Mutations in a minibinder against a bacterial glutaredoxin

The target was a bacterial glutaredoxin, a small protein of the thioredoxin fold family. The site combined a hydrophobic patch bordered by acidic residues, an exposed strand edge, a neighboring loop and a region of mixed charge. All structures and binding outcomes were predicted by computation, and none was measured.

Target sequence: MQRDLEKVLQSIDEDVKKHPVILYMKGTKLMPVCGFSSQVIAVLNSLGIDFETRNILDDEDLRAAIKVYSDWPTLPQLYVNAEFVGGCDIVIELFESGELEQIISKQSV

Starting binder sequence: HPRLRRLQRERRPPPAYLRGFGPIEAALRRVFRALGGRVSRRAYLSFVDSVLSLLQLAYSARVRAAAQ

The two are predicted to dock like this:
């Protein structure tokens, strides 16, 4: 059912703009449920940055809406400075190349 | 960031690839219904998303191998 889709999309847009680094994931920061989600957390922790999380397992409307918002079919999804970065595969690749740090350290426009 | 946009474009599974997930999801839904509440909807949806994540990872591996 698509009730509140536009409202949920607006809430996502507000969250990604409010929090410089936000991760949509399966589980919580302290207790990730998914190996892909835990890998992204490990990368962010290794960089020593603060980040916000949202657990899509607690909110089916968010689970559906976040995939529409980014046009990306899976979790986790990392957003930096209101821009979708990617899921686990892309985040790991950018981390290994040093590019993720560059993206995160970039000041907001 | 040009490389970021290229990776996003290249690693997003095309609609045709994702249509292959449809029968898998339908089978998972039938199993979930047959379990008659022995598995929570939350756990079911988490498992569906895990299968889709593995499909996406397999797609990404093909893209990386083709680039070699």
């Amino acid at each position: 059912m698509q009730r509140d889709l536009e409202k949920v999309l607006q809430s996502i847009d507000e969250d990604v703009k409010k929090h410089p680094v936000i991760l949509y994931m399966k589980g919580t920061k302290l207790m990730p449920v998914c190996g892909f989600s835990s890998q992204v957390i490990a990368v962010l922790n290794s960089l020593g940055i603060d980040f916000e999380t949202r657990n899509i397992l607690d909110d089916e409307d968010l689970r559906a809406a976040i995939k529409v918002y980014s046009d990306w079919p899976t979790l986790p999804q990392l957003y930096v400075n209101a821009e979708f970065v990617g899921g686990c595969d892309i985040v790991i690749e950018l981390f290994e190349s040093g590019e993720l740090e560059q993206i995160i350290s970039k000041q907001s426009v | 960031h040009p490389r970021l946009r290229r990776l996003q474009r290249e690693r997003r599974p095309p609609p045709a690839y994702l249509r292959g997930f449809g029968p898998i999801e339908a089978a998972l839904r039938r199993v979930f219904r047959a379990l008659g509440g022995r598995v929570s909807r939350r756990a079911y949806l988490s498992f569906v998303d895990s299968v889709l994540s593995l499909l996406q990872l397999a797609y990404s591996a093909r893209v990386r191998a083709a680039a070699q």

The 68-residue binder initially engaged the site mainly through its first and third helices. Helix 1 lay against target Val85, Ile90 and Leu94 and the acidic residues beside them. Helix 3 ran from target Glu60 and Arg63 past Lys26 and Phe36 to Asp89. Each round mutated the best design so far, the incumbent, and was compared with it.

Round 1. L4I, in helix 1, sent computed binding sharply down. Binder Leu4 had rested against target Val85, whereas the isoleucine variant could not be placed on the target with confidence. Isoleucine branches closer to the backbone and may have fitted differently, but no reliable contacts were available to explain so large an effect. Leucine was retained.

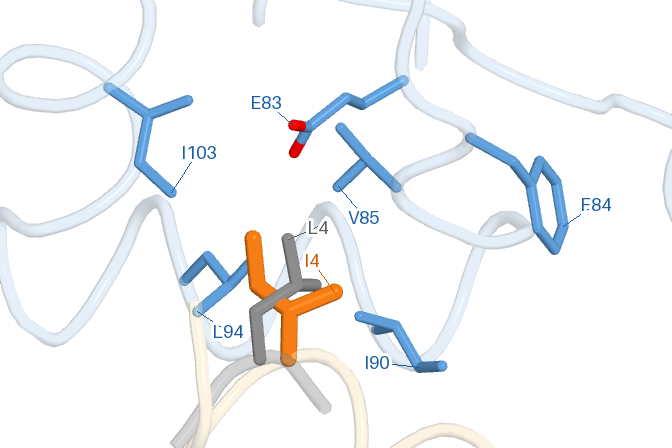
L4I near target Val85, Leu94 and Ile103, with the old side chain in gray, the new one in orange and target residues in blue. Dashes in these pictures mark polar contacts in a single prediction; some don't hold up in repeat predictions, and the text doesn't count them.

Round 2. With L4V, computed binding stayed about level. Binder Val4 kept the contact with target Val85 and added Leu94, while helix 3 lost a contact with target Lys26 and a hydrogen bond to the Leu75 backbone. Valine also branches near the backbone, so branching alone could not account for the isoleucine result. The starting design remained the incumbent.

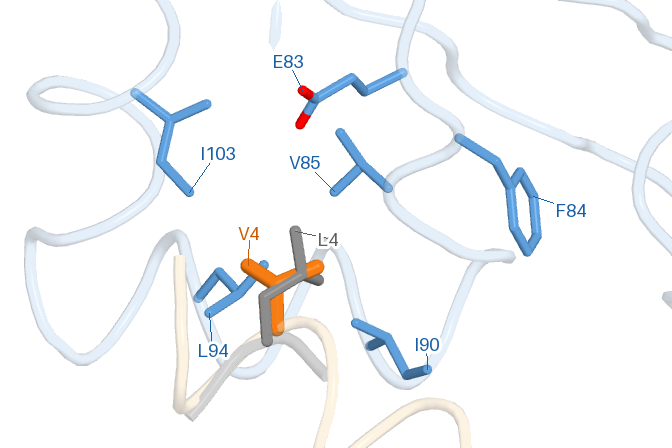
L4V beside target Val85, Ile90 and Leu94.

Round 3. Computed binding went down with R3N/S46Y/S50D. In helix 1, binder Asn3 offered a hydrogen bond to target Glu99 in place of arginine's salt bridges to Glu93 and Glu99. In helix 3, Tyr46 still touched target Leu57 but lost the backbone hydrogen bond to Lys26, while binder Asp50 replaced a hydrogen bond to that lysine with a salt bridge. The losses plausibly outweighed the new charge pair, and the set was dropped.

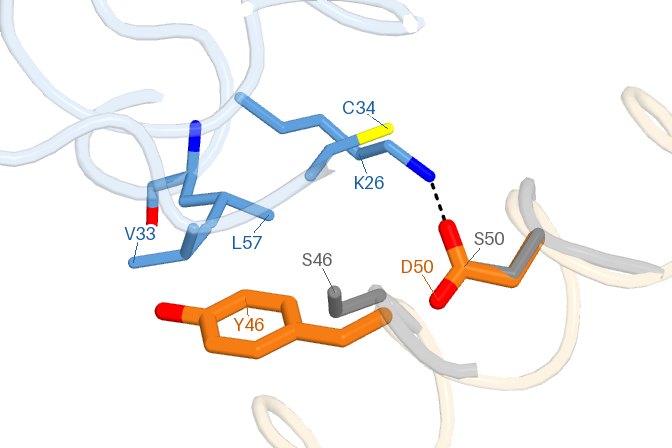
S46Y/S50D with target Lys26, Val33, Cys34 and Leu57.

Round 4. L18F/S53Y/L57M brought computed binding down and was not kept. Binder Phe18, in helix 2, extended its contact from target Pro73 to include Trp72. In helix 3, Tyr53 lay against target Phe36 and Thr74 without serine's hydrogen bond to the Leu75 backbone. Binder Met57 met target Asp89 instead of Phe36, and binder Leu54 also left that ring. Poorer coverage of target Phe36 was one possible cause.

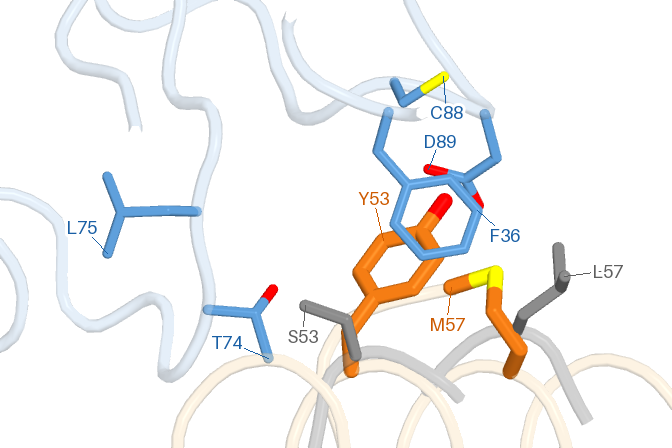
S53Y/L57M among target Phe36, Thr74, Leu75 and Asp89.

Round 5. After L7V/Q8E/Q56Y, computed binding went far down. The discarded variant had no dependable placement. In the incumbent, binder Leu7 sat among target Ile90, Glu93 and Leu94, binder Gln8 hydrogen-bonded to the backbone of target Phe84 and Val85, and binder Gln56 engaged the target loop from Trp72 to Thr74. A shorter hydrophobic group, the loss of an amide donor or a bulky ring could each have disturbed these contacts.

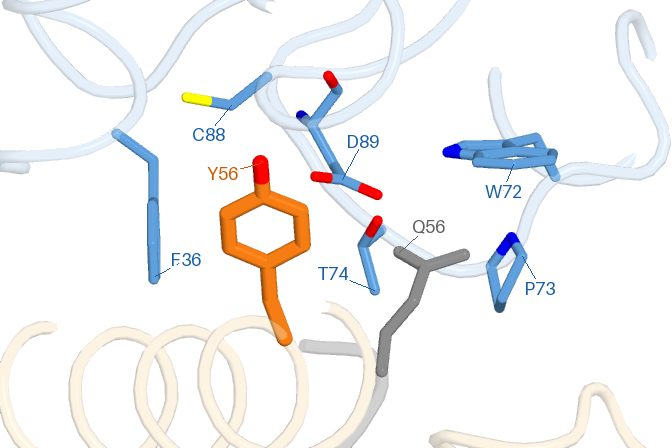
Q56Y, superimposed on the earlier design's pose, near target Trp72, Pro73 and Thr74.

Round 6. L7N/R64K drove computed binding steeply down, leaving the incumbent in place. No convincing complex emerged. Asparagine put a polar amide where binder Leu7 had covered target Ile90 and Leu94, whereas lysine preserved the charge with which binder Arg64 had paired with target Asp89. Position 7 was therefore the likelier cause, although it was not tested alone.

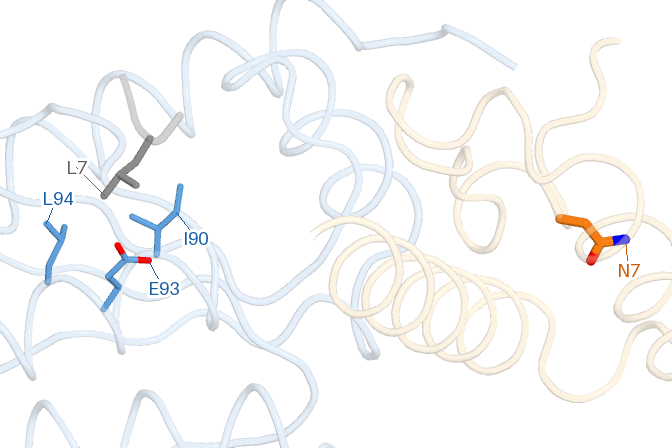
L7N, overlaid on the earlier design's pose, with target Ile90, Glu93 and Leu94.

Round 7. With R11W/S50D, computed binding went up. Binder Trp11, in helix 1, gave up arginine's salt bridges to target Asp89 and Glu93 and instead lay across those residues and Ile90. Binder Asp50 again paired with target Lys26. Elsewhere, binder Leu4 reached target Ile103 and binder Gln56 hydrogen-bonded to target Asp89. The broad ring and the new charge pair may both have helped, and both mutations were carried forward.

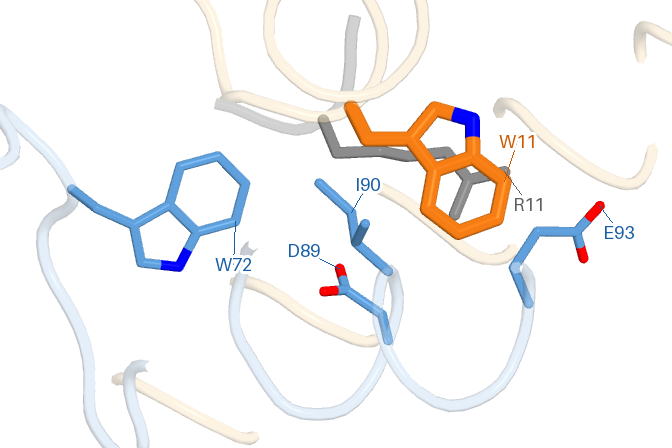
R11W beside target Trp72, Asp89, Ile90 and Glu93.

Round 8. Q8R/R12Q/R42N took computed binding far down and was discarded. Binder Arg8 held the backbone of target Phe84 but no longer that of Val85. In the following binder loop, Gln12 kept the hydrogen bond to the backbone of target Asp71 but lost the salt bridge. Binder Asn42, in helix 3, lost the pairing with target Asp58 and only grazed Leu57. Binder Leu54 and Leu57 also withdrew from target Phe36, so the cost was probably cumulative.

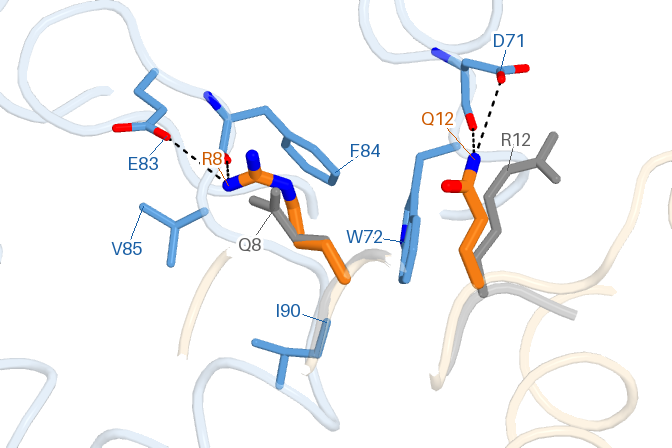
Q8R/R12Q with target Asp71, Trp72, Phe84 and Val85.

Round 9. Computed binding went down sharply with D49N/Q56E, both in helix 3. The variant's position on the target was uncertain, and it was set aside. Binder Asp49 had formed salt bridges with target Arg63 and Lys67, which a neutral asparagine cannot do. Binder Gln56 had hydrogen-bonded to target Trp72, Thr74 and Asp89, the last of which would tend to repel a glutamate. Either charge change could have been responsible.

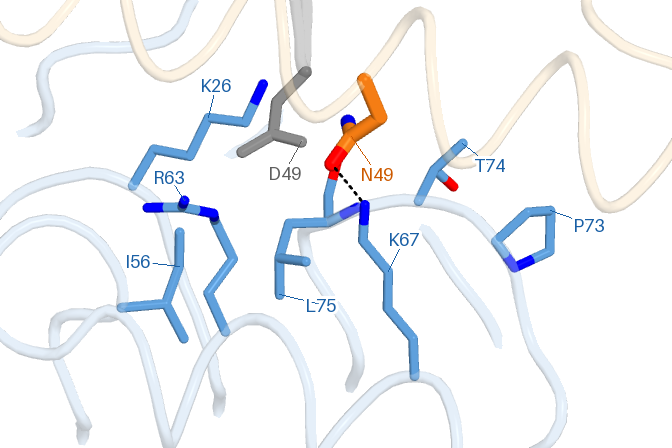
D49N near target Lys26, Arg63 and Lys67.

Round 10. W11K alone sent computed binding far down. Binder Lys11 formed salt bridges with target Asp89 and Glu93 and still touched Ile90, but binder Leu4, Ser46 and Leu54 lost their packing against target Ile103, Leu57 and Phe36, respectively. This suggested that a broad ring seated the binder better than a complementary charge did, despite the acidic surroundings. Tryptophan stayed.

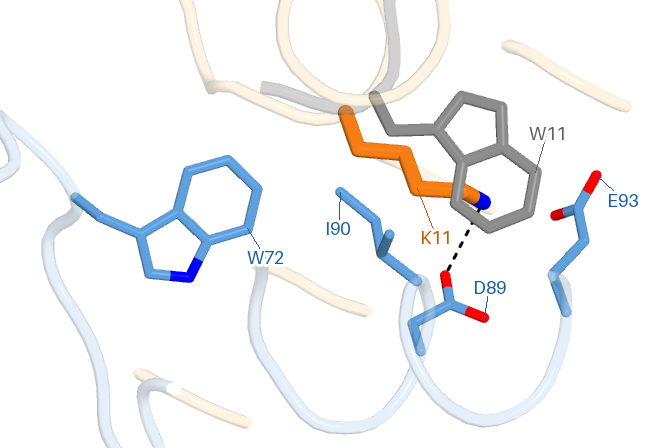
W11K with target Asp89, Ile90 and Glu93.

Round 11. Under L4W/R42W, computed binding went down by a large margin. No bound arrangement was predicted reliably, and the incumbent stood. Tryptophan may have been too large for the space binder Leu4 occupied beside target Val85 and Ile103. Replacing binder Arg42 also removed the charge that had paired with target Asp58, and the effects could not be separated.

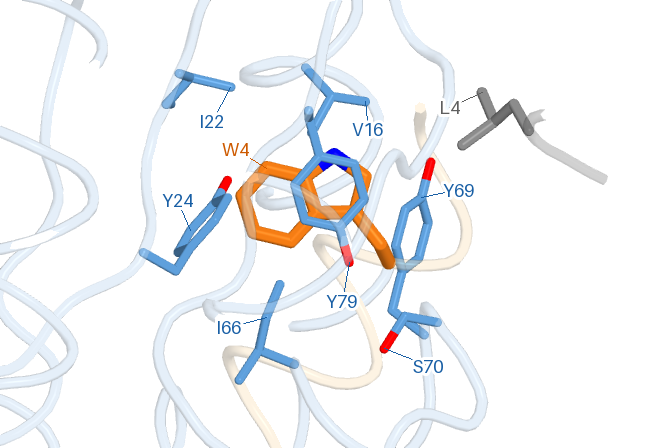
L4W, superimposed on the earlier design's pose, with target residues including Ile22, Tyr24, Tyr69 and Tyr79.

Round 12. L4M/L45N/S53E moved computed binding up. Flexible binder Met4 kept target Val85 and Ile103 and also reached Glu83 and Leu94. In helix 3, Asn45 hydrogen-bonded to target Glu60 and Arg63, where leucine had only leaned against them. Binder Glu53 stayed against target Phe36 and bonded to Thr74 rather than the Leu75 backbone, while binder Gln56 released that threonine and binder Arg41 lost its packing against target Glu60. No mutation could be credited individually, and all three entered the incumbent.

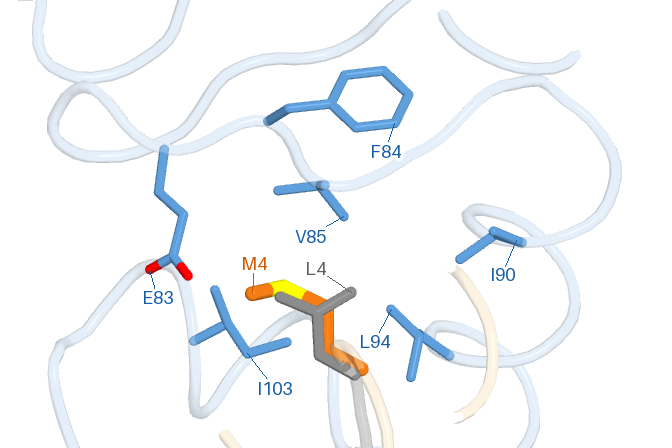
L4M among target Glu83, Val85, Leu94 and Ile103.

Round 13. Computed binding went down with L54Y, in helix 3. Binder Tyr54 touched target Phe36 as leucine had, but binder Asp50 lost its contact with the same ring. The larger side chain may have disturbed the fit around that residue, and leucine was retained.

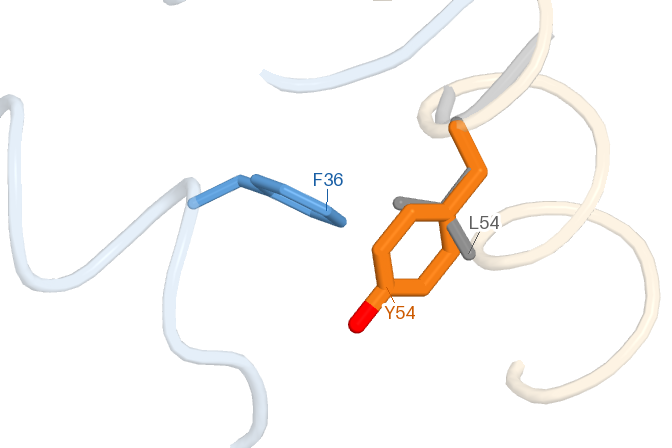
L54Y next to target Phe36.

Round 14. F32Y, in helix 2, brought computed binding up and was carried forward. Neither side chain made a persistent contact with the target, although binder Arg41 regained its packing against target Glu60. An indirect effect on the binder's fold was possible, but the contacts did not establish a cause.

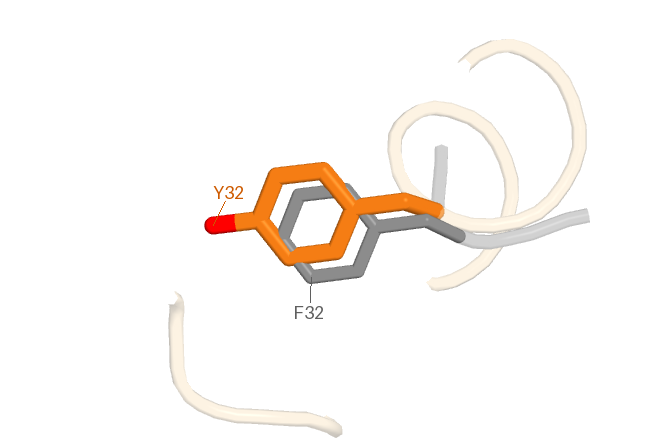
F32Y, with no target residue near enough to be drawn.

Round 15. With R5K/L7H, both in helix 1, computed binding went steeply down. The variant could not be positioned reliably and was dropped. Lysine kept the charge that had linked binder Arg5 to target Glu83, whereas histidine put a polar ring where binder Leu7 had met target Ile90 and Leu94. As in rounds 5 and 6, loss of this leucine was a likely cause but was not isolated.

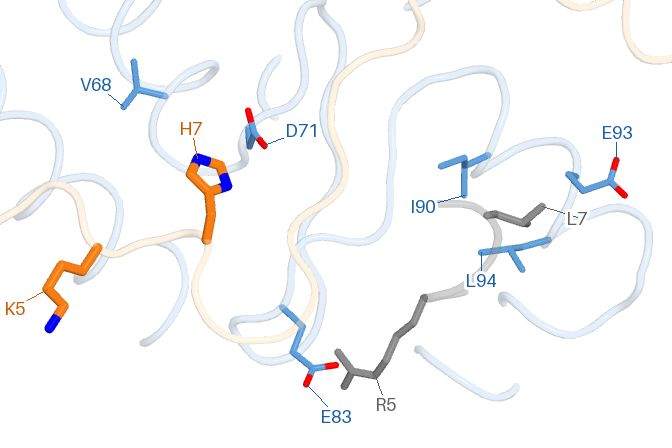
R5K/L7H, overlaid on the earlier design's pose, near target Glu83, Ile90, Glu93 and Leu94.

Round 16. R3D/W11Y moved computed binding down and was not adopted. Binder Asp3 lost the salt bridges to target Glu93 and Glu99 and placed a like charge close to the latter. Binder Tyr11 preserved tryptophan's contacts and added a hydrogen bond to target Glu93. The charge reversal was the simpler explanation, although the smaller ring may have contributed.

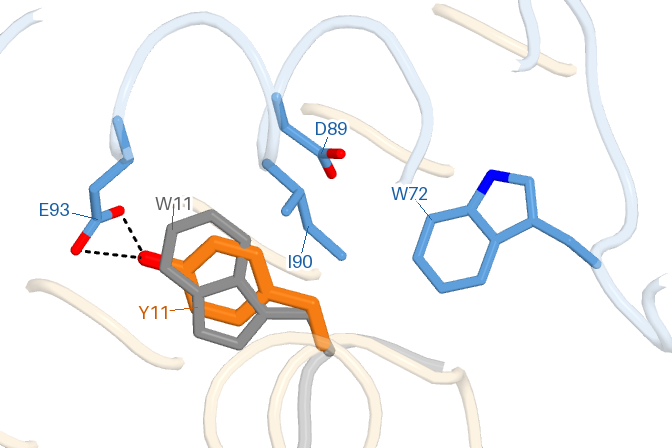
W11Y beside target Asp89, Ile90 and Glu93.

Round 17. R5N/Q56R left computed binding essentially unchanged. Binder Asn5 lost the salt bridge to target Glu83, while binder Arg56 formed one with target Asp89, hydrogen-bonded to Thr74 and lay along Trp72 and Pro73. Binder His1, Pro13 and Ser60 also shed contacts. Gains and losses may have cancelled, or each may have mattered little. The incumbent was kept.

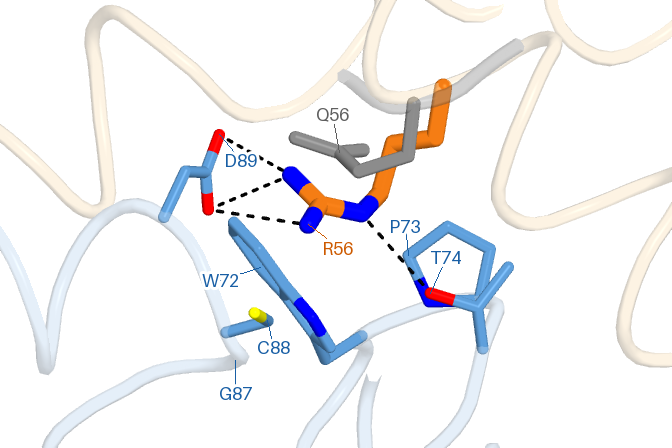
Q56R with target Trp72, Pro73, Thr74 and Asp89.

Round 18. Following Q8E/D49N, computed binding went far down. The variant gave no trustworthy complex and was rejected. Glutamate lacks the amide donor that binder Gln8 offered to the backbone of target Phe84 and Val85, and asparagine lacks the charge that binder Asp49 presented to target Arg63 and Lys67. Each mutation had accompanied a large decline before, but neither was tested alone.

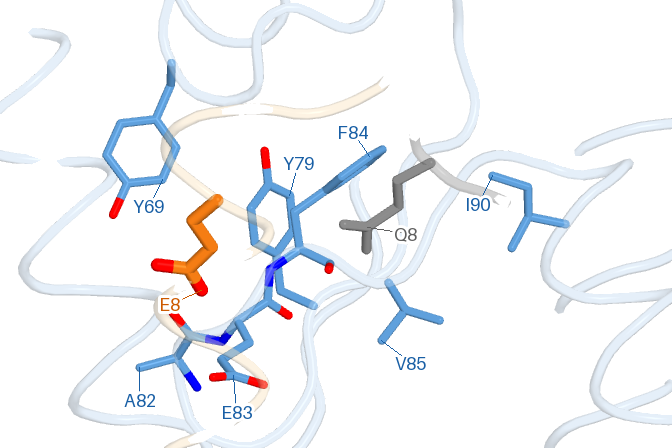
Q8E, superimposed on the earlier design's pose, near target Glu83, Phe84 and Val85.

The best design overall came from round 14 and carried L4M/R11W/F32Y/L45N/S50D/S53E. Its computed binding was far above that of the starting design, and its interface was predicted with confidence.

Final binder sequence: HPRMRRLQREWRPPPAYLRGFGPIEAALRRVYRALGGRVSRRAYNSFVDDVLELLQLAYSARVRAAAQ

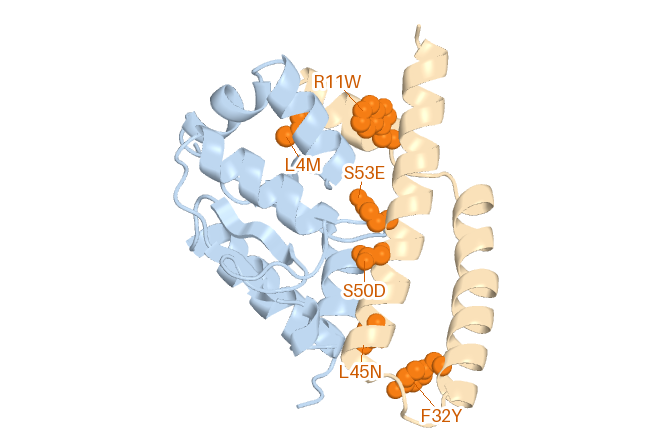
The final complex, with the target in pale blue, the binder in pale orange and side chains that differ from the start as orange spheres.

Along binder helix 1, the predictions favored covering target Val85, Ile90, Leu94 and Ile103 with well-fitted hydrophobic side chains: methionine at position 4, leucine at 7 and tryptophan at 11. Leucine and valine were about equivalent at position 4. Around this core, they favored keeping binder Gln8 against the target's strand backbone, binder Arg3 near target Glu93 and Glu99, and binder Arg12 near target Asp71.

Along helix 3, they favored matching the target's polar groups, with binder Arg42 facing target Asp58, binder Asn45 by target Glu60 and Arg63, and binder Glu53 at target Thr74. Binder Asp49 complemented target Arg63 and Lys67, and binder Asp50 complemented target Lys26. Leucines at binder positions 54 and 57 covered target Phe36. Away from the interface, tyrosine was preferred to phenylalanine at position 32.

The clearest binder choices to avoid, each tested alone, were isoleucine at 4, lysine at 11 and tyrosine at 54. Evidence from combined mutations was less certain, but it weighed against tryptophan at 4, small or polar residues at 7, acidic residues at 3, 8 or 56, and removal of the charges at 12, 42 or 49.